# Minibinder variants against a DPANN HEPN domain-containing protein

The target is a HEPN domain-containing protein from the DPANN group.

Target sequence: MNKEASNNWELLPATEKNNYIEFHELAYKEDLRHSEKNIIDFPRWSIISGYYAMHDITKLFLAEKFNIKVSSPDIHSKTLDILEQAIIDKKLKEKLLGLLREAKTTYYNVERLKERALPILLRREKQERGKSQYYTQDFNIKTNINAQKSSYFLDEIVKPYILLIWGLLK

Starting binder: GSAEKRRQLTEVYLRLDARASELFDEILENAGGSDLEARIERWKELARARRAAWGLLALPDEEFAAANFEVGDFERVLQ

Modelled complex:
């Protein structure tokens, strides 16, 4: 980790470190709680919060063990690169990176499908006024996020990742 | 009947949820233990059973009655 300077990370100033660690410890717990509470009623937000919980505990780990934080821009991709260098145990590294990559893909699909669906929905509303059920069905097809997907994400990706990183912290 | 099986699966679901939640909290309190991987795998087993039970309970009554499962399969995960 400390072998080379990188555009991916920077050293945490000593005056900043304790506040940074305290903030991210609180943040990952709040993100996880928010994810859990929204599995059924707001599955998209549950997925977003769970993904953020994974990044918040990763920031905590990097700060605590290596005195670094991830550099802007492209924080999510840079985090993967940094973890690949920081984790020495090959088996654990592959598991953590696999979970975080899958989480990134899931998060990306949630956000990109919303962005792609909105222009289509606005265009159809203009053309097919009075067909609101058809409009809603098409939006649901393109975003297709339900409680089963948020539950799977939390149980199979987010929580296992958090437990593994927490083990590295202690 | 089907209503009884649904009630039985609901009870087992609640027990799976309680056990998974307890184990998750226990792991976070004692993450430095030498059996961490085994405890994580046990937690995953409970969570997967919980999610499968919940998926069945979400089914309409006709589909639930036709589903091929035994409540005992979920109960064994608790052991």
């Amino acid at each position: 980790m400390n072998k080379e300077a990188s555009n991916n990370w920077e050293l945490l100033p000593a005056t900043e470190k304790n506040n940074y660690i305290e903030f991210h410890e609180l943040a990952y717990k709040e993100d996880l709680r928010h994810s859990e509470k929204n599995i059924i009623d707001f599955p998209r937000w549950s997925i977003i919060s769970g993904y953020y919980a994974m990044h918040d505990i990763t920031k905590l780990f990097l700060a605590e063990k290596f005195n670094i934080k991830v550099s802007s821009p492209d924080i999510h991709s840079k985090t993967l690169d940094i973890l690949e260098q920081a984790i020495i145990d090959k088996k654990l590294k592959e598991k953590l990176l696999g979970l975080l990559r899958e989480a990134k893909t899931t998060y990306y699909n949630v956000e990109r499908l919303k962005e792609r669906a909105l222009p289509i929905l606005l265009r159809r509303e203009k053309q097919e006024r009075g067909k609101s059920q058809y409009y809603t069905q098409d939006f649901n097809i393109k975003t297709n996020i339900n409680a089963q997907k948020s539950s799977y994400f939390l149980d199979e990706i987010v929580k296992p990742y958090i437990l593994l990183i927490w083990g590295l912290l202690k | 009947g089907s209503a009884e099986k649904r009630r039985q699966l609901t009870e087992v679901y609640l027990r799976l949820d309680a056990r998974a939640s307890e184990l998750f909290d226990e792991i976070l309190e004692n993450a430095g233990g030498s059996d961490l991987e085994a405890r994580i795998e046990r937690w995953k087993e409970l969570a997967r059973a919980r999610r499968a039970a919940w998926g069945l309970l979400a089914l309409p009554d006709e589909e639930f009655a036709a589903a091929n499962f035994e409540v005992g399969d979920f109960e064994r995960v608790l052991q």

None of these binders has been made or assayed, so every structure and binding effect here is a prediction.

## Along the target helix from Gln148 to Gly167

With the starting binder as the template, what does Arg50Tyr do in its second helix? Predicted binding is greatly reduced. Arg50 forms a salt bridge with target Asp155, despite lying near the like charge of target Lys159, whereas the tyrosine variant cannot be placed reliably on the target. The charge pair probably outweighs the repulsion.

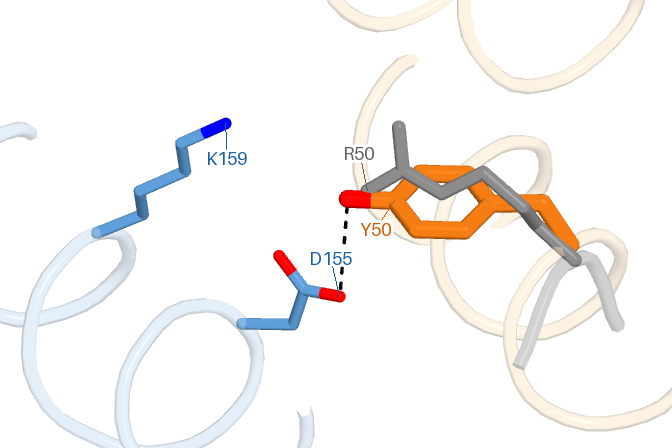
Arg50Tyr, with the old side chain in gray, the new one in orange, and target Asp155 and Lys159 in blue. The close-ups each come from a single predicted structure, whose polar contacts are dashed; the text goes by what most predictions agree on, which may be fewer bonds.

How does the neighboring edit Arg51Asn fare? It is disfavored by the calculation. Arg51 lies against target Ser151, Tyr152 and Glu156 and pairs with the charges of Asp155 and Glu156. Short, neutral asparagine cannot form those salt bridges, which may be why no clear binding mode emerges.

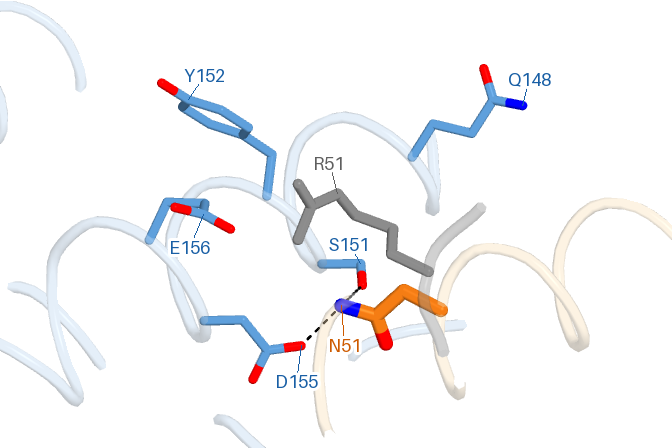
Arg51Asn with target Gln148, Ser151, Tyr152, Asp155 and Glu156.

What follows from Leu36Asp, near the start of the same helix? The variant is inferior by the score. Leu36 only grazes target Leu163 and Gly167, so lost contact explains little, and the variant's placement is uncertain. A charge may be unwelcome beside this nonpolar surface.

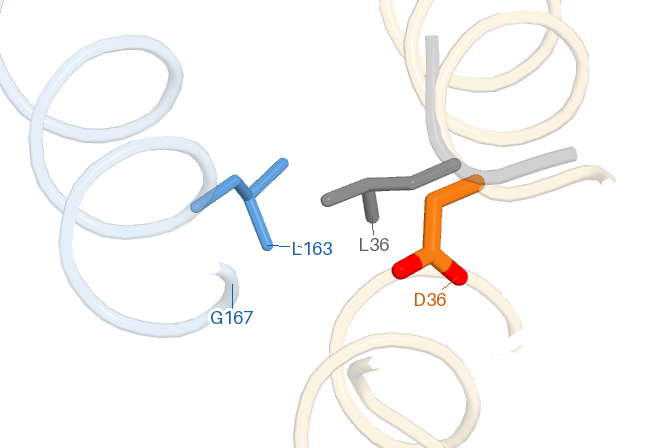
Leu36Asp beside target Leu163 and Gly167.

In the binder's first helix, what is the effect of Leu28Asn? It is predicted to diminish binding sharply. Leu28 rests on target Leu163 and Trp166, with a backbone hydrogen bond to the latter. The variant finds no dependable fit, suggesting that a polar amide is a poor cover for these hydrophobic side chains.

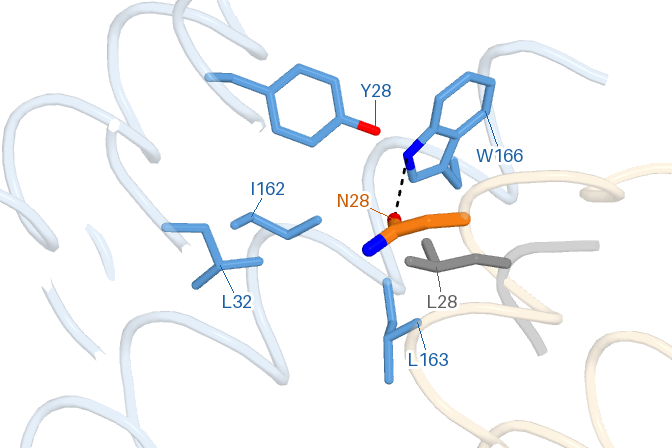
Leu28Asn among target Tyr28, Leu32, Ile162, Leu163 and Trp166.

Back in the second helix, how does Arg48Tyr compare with the template? The edit is computed to be unfavorable. Arg48 both touches target Glu156 and forms a salt bridge with it. Tyrosine offers bulk without the complementary charge, a likely cause, though the modelled complex is too uncertain to show its contacts.

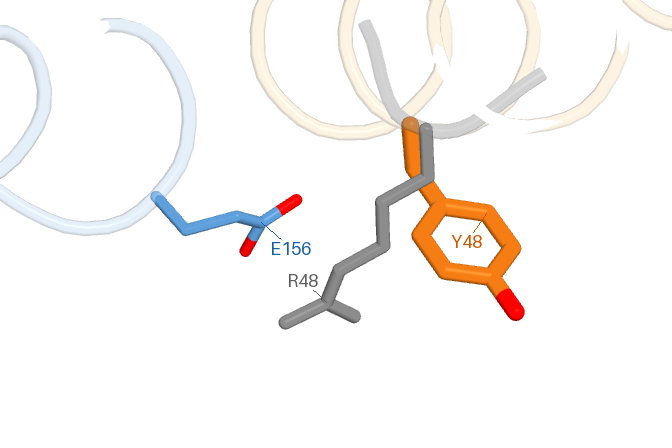
Arg48Tyr next to target Glu156.

## Around target Ile40

What happens when Trp54Ala removes a large ring from the second helix? Predicted binding is improved, and this variant becomes the template. Trp54 contacts target Ile40, Ala147, Gln148 and Ser151, of which alanine keeps only Ile40. Elsewhere, binder Tyr13 reaches target Ile40, binder Ser21 hydrogen-bonds to target Glu36, and binder Phe24 meets target Ile162, while some contacts with target Asp155, Leu164 and Trp166 lapse. The smaller residue may let the helices settle more comfortably.

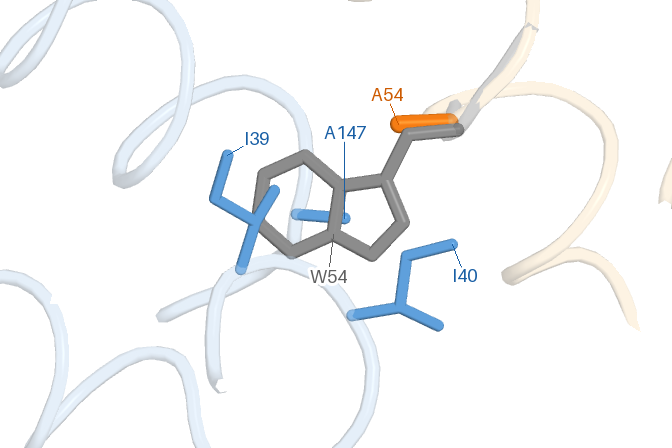
Trp54Ala with target Ile39, Ile40 and Ala147, the old binder overlaid on the new pose.

What about a ring of intermediate size, through Ala54Phe? The calculation strongly disfavors it. Alanine sits against target Ile40, but with phenylalanine the binder has no well-defined position. Both aromatic residues trail alanine, which suggests that room here is limited.

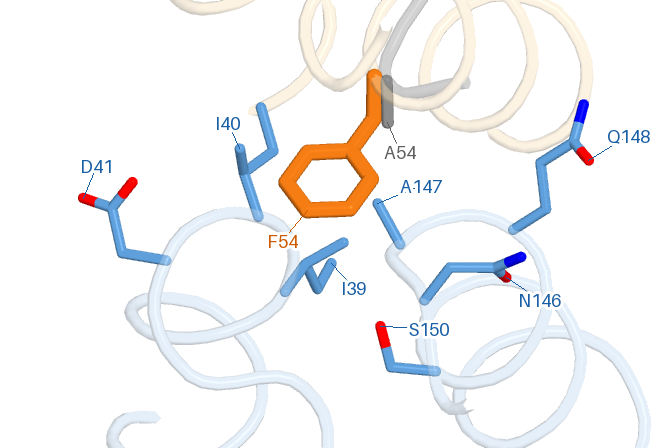
Ala54Phe overlaid on the earlier pose, near target residues including Ile40, Ala147 and Gln148.

Does Tyr13Arg, in the first helix, make a difference? Predicted binding is essentially unchanged, and the template keeps tyrosine. Arginine gives up the contact with target Ile40 and finds no lasting partner. The binder shifts, losing links to target Arg33, Glu36 and Ile162 while gaining others to Lys91, Leu164 and Trp166, and these changes may cancel.

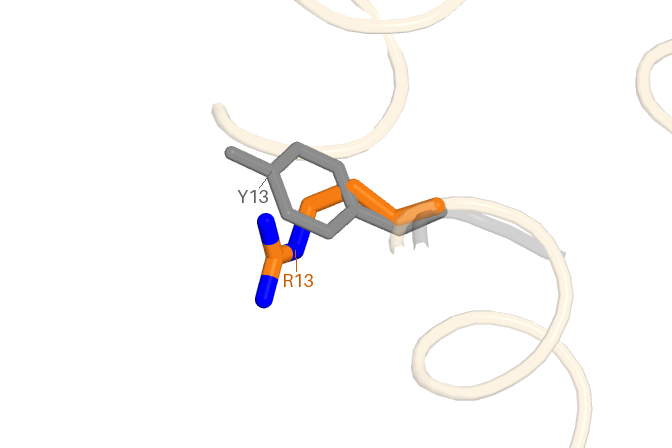
Tyr13Arg, with the old binder overlaid on the new pose and no target residue near enough to draw.

How does the binder respond when Ala54Ser adds a hydroxyl? This variant is far inferior by the score. Serine does not hold the contact with target Ile40, binder Leu57 also leaves that residue, and binder Ser21 loses its hydrogen bond, although binder Ala31 regains target Trp166. Position 54 seems to need nonpolar character as well as small size.

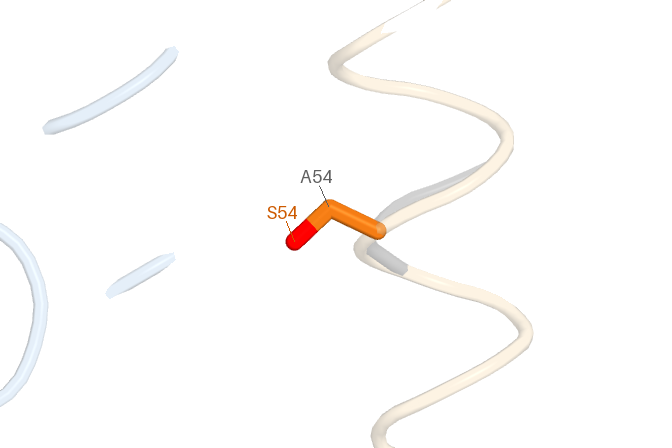
Ala54Ser, with the old binder superimposed on the new pose and no target residue in range.

## The binder's first helix and adjoining loop

What does Leu28Val do? It is predicted to boost binding and is carried into the template. By this stage Leu28 touches target Ile162 and Trp166 and has its backbone hydrogen bond to Trp166, while valine keeps only the packing against Trp166. Unlike asparagine, valine preserves the hydrophobic character, but the contacts do not explain its advantage over leucine.

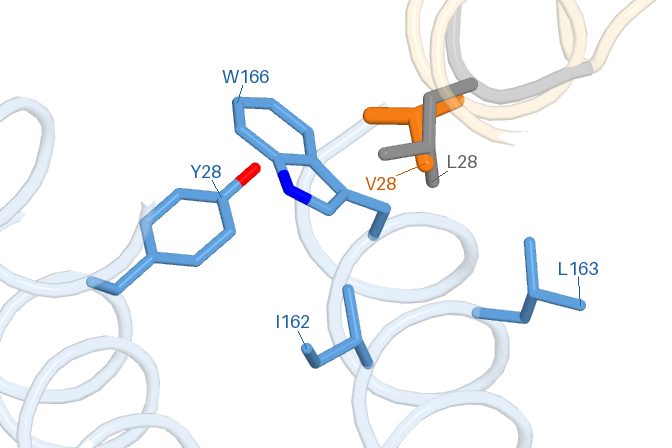
Leu28Val with target Tyr28, Ile162, Leu163 and Trp166.

What comes of removing a charge with Asp25Gln? The edit is computed to be about neutral and is not kept. A salt bridge to target Arg33 gives way to a glancing contact with target Leu32, and binder Trp43 parts from target Leu163. That bridge apparently adds little, as is common for charge pairs exposed to water.

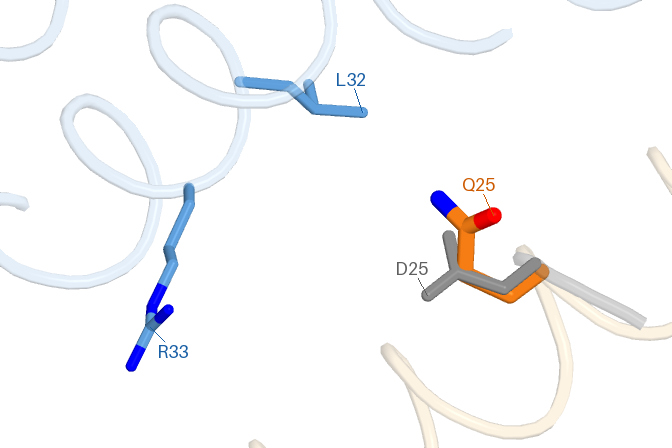
Asp25Gln beside target Leu32 and Arg33.

And what of adding a charge to the loop with Ala31Glu? Predicted binding is reduced. In the template Ala31 nestles against target Lys170, but glutamate makes no persistent contact with the target. An opposite charge nearby does not guarantee a salt bridge, and the small side chain may simply fit better.

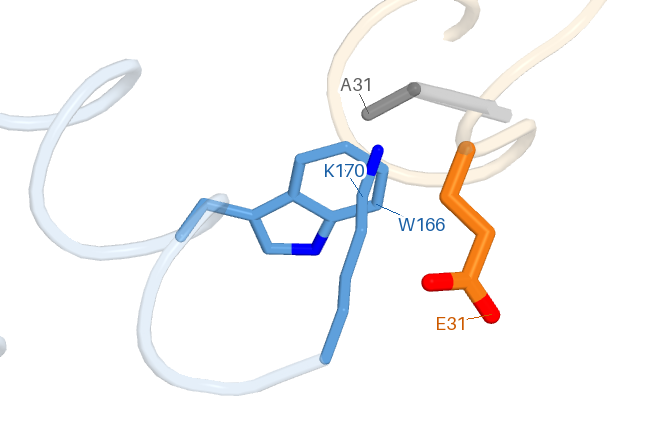
Ala31Glu near target Trp166 and Lys170.

## The binder's second helix and the loop beyond

How does an aromatic ring serve in Arg51Phe? It is disfavored by the calculation. Phenylalanine retains arginine's contacts with target Ser151 and Tyr152 and adds Gln148, but the salt bridge to target Glu156 disappears, and binder Ala54 loses target Ile40. Together with Arg51Asn, this suggests that charge matters more here than extra packing.

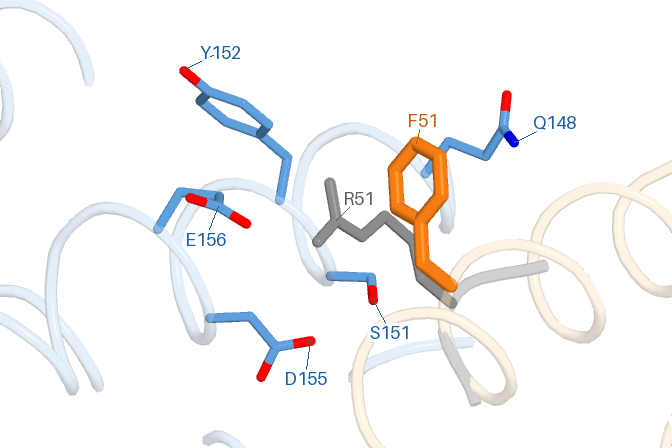
Arg51Phe with target Gln148, Ser151, Tyr152, Asp155 and Glu156.

Farther along the helix, what is the result of Leu57Glu? The edit is computed to be highly unfavorable. Leu57 leans on target Ile40, and with glutamate no trustworthy arrangement of the complex appears. Pressing a carboxylate against isoleucine would cost hydration without supplying a partner, a plausible reason for the drop.

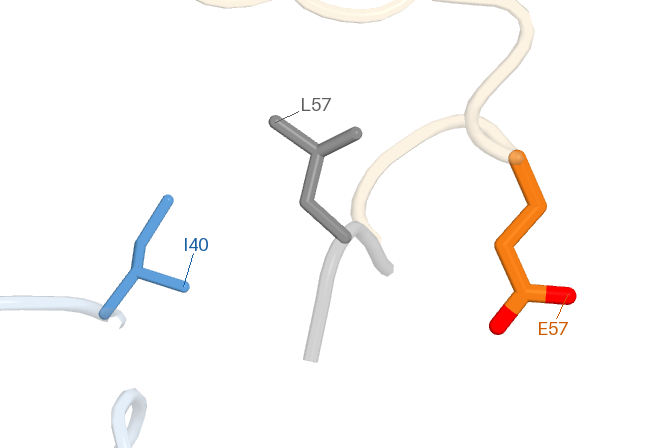
Leu57Glu overlaid on the earlier pose, beside target Ile40.

Where does Trp43Phe, an exchange of one aromatic residue for another, rank? It is far superior by the score and joins the template. Trp43 contacts target Lys159 and Leu163, whereas phenylalanine lies against Asp155 and Lys159 in a shifted pose. Binder Ile40 gains target Pro160 and Leu163, and binder Ala31 gains target Trp166, while binder Tyr13, Ser21 and Asp25 release target Ile40, Glu36 and Arg33, respectively. The smaller ring may allow closer seating on the hydrophobic stretch of the target helix.

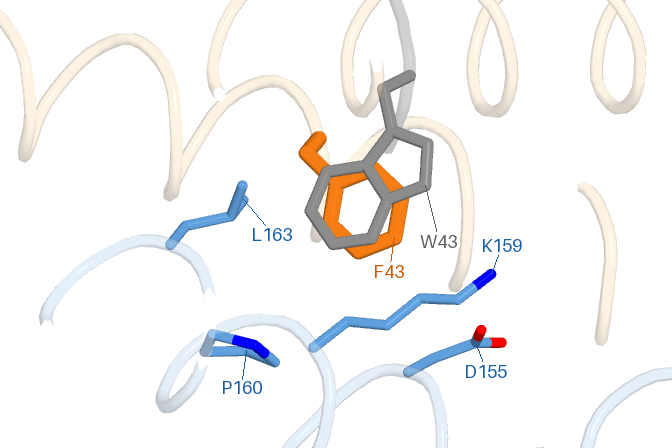
Trp43Phe among target Asp155, Lys159, Pro160 and Leu163.

Does Pro60Asn, in the following loop, alter the picture? Predicted binding stays about level, so proline remains. Neither residue engages the target consistently, which fits the result, although a backbone hydrogen bond between binder Glu29 and target Lys170 is lost.

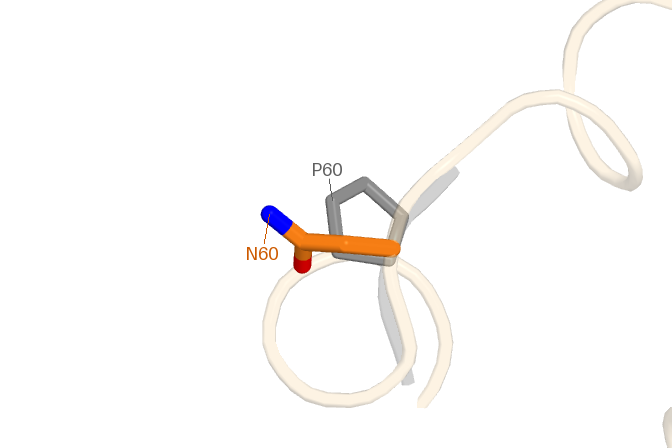
Pro60Asn, with no target residue close enough to show.

What does Glu37Met bring, early in the second helix? The calculation has no clear preference, and the template keeps glutamate. Its salt bridge with target Lys95 is replaced by methionine's packing against target Lys95 and Leu164. The two kinds of contact seem to be of similar worth here.

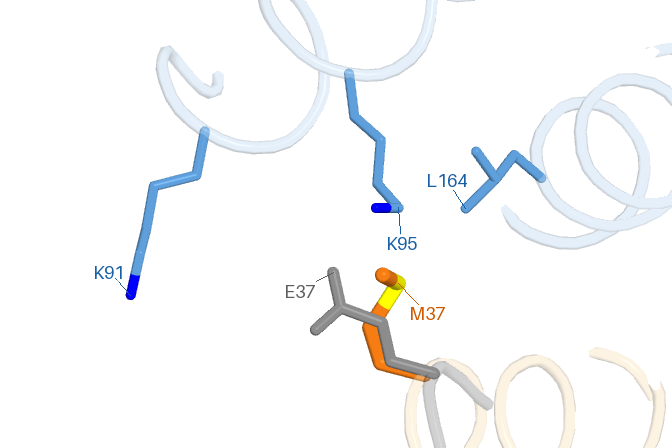
Glu37Met with target Lys91, Lys95 and Leu164.

## The interface as a whole

The best design carries Leu28Val/Trp43Phe/Trp54Ala. Its predicted binding is greatly improved over the start, and its interface is modelled with confidence.

Its sequence is: GSAEKRRQLTEVYLRLDARASELFDEIVENAGGSDLEARIERFKELARARRAAAGLLALPDEEFAAANFEVGDFERVLQ

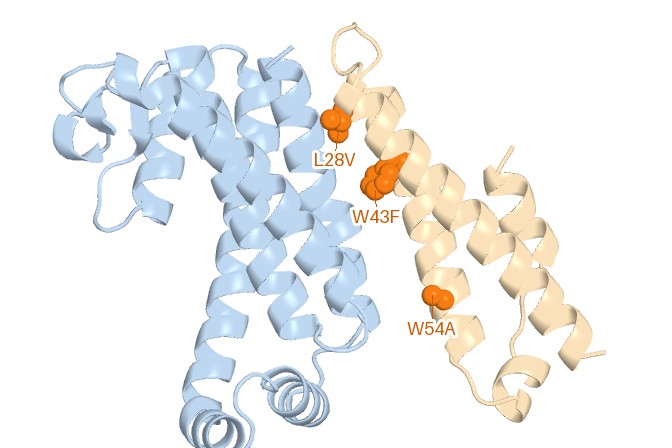
The final complex, with the target in pale blue, the binder in pale orange and the side chains of Leu28Val/Trp43Phe/Trp54Ala as orange spheres.

The predictions favor a binder that covers the target's hydrophobic stretch from Pro160 to Trp166 with nonpolar side chains, here binder Phe24, Ile27, Val28, Ala31 and Ile40. Beside that stretch, they favor positive charges facing target Asp155 and Glu156. Binder Lys44, Arg48, Arg50 and Arg51 supply them, and every replacement tried for those arginines lowers predicted binding.

The calculation also prefers restraint in size at several binder positions: valine over leucine at 28, phenylalanine over tryptophan at 43, and alanine over either aromatic residue at 54. The edits tried at 13, 25, 37 and 60 make little difference. By these predictions, the things to avoid are neutral replacements for the three arginines, a ring at 54, polar side chains at 28 or 54, and acidic ones at 31, 36 or 57.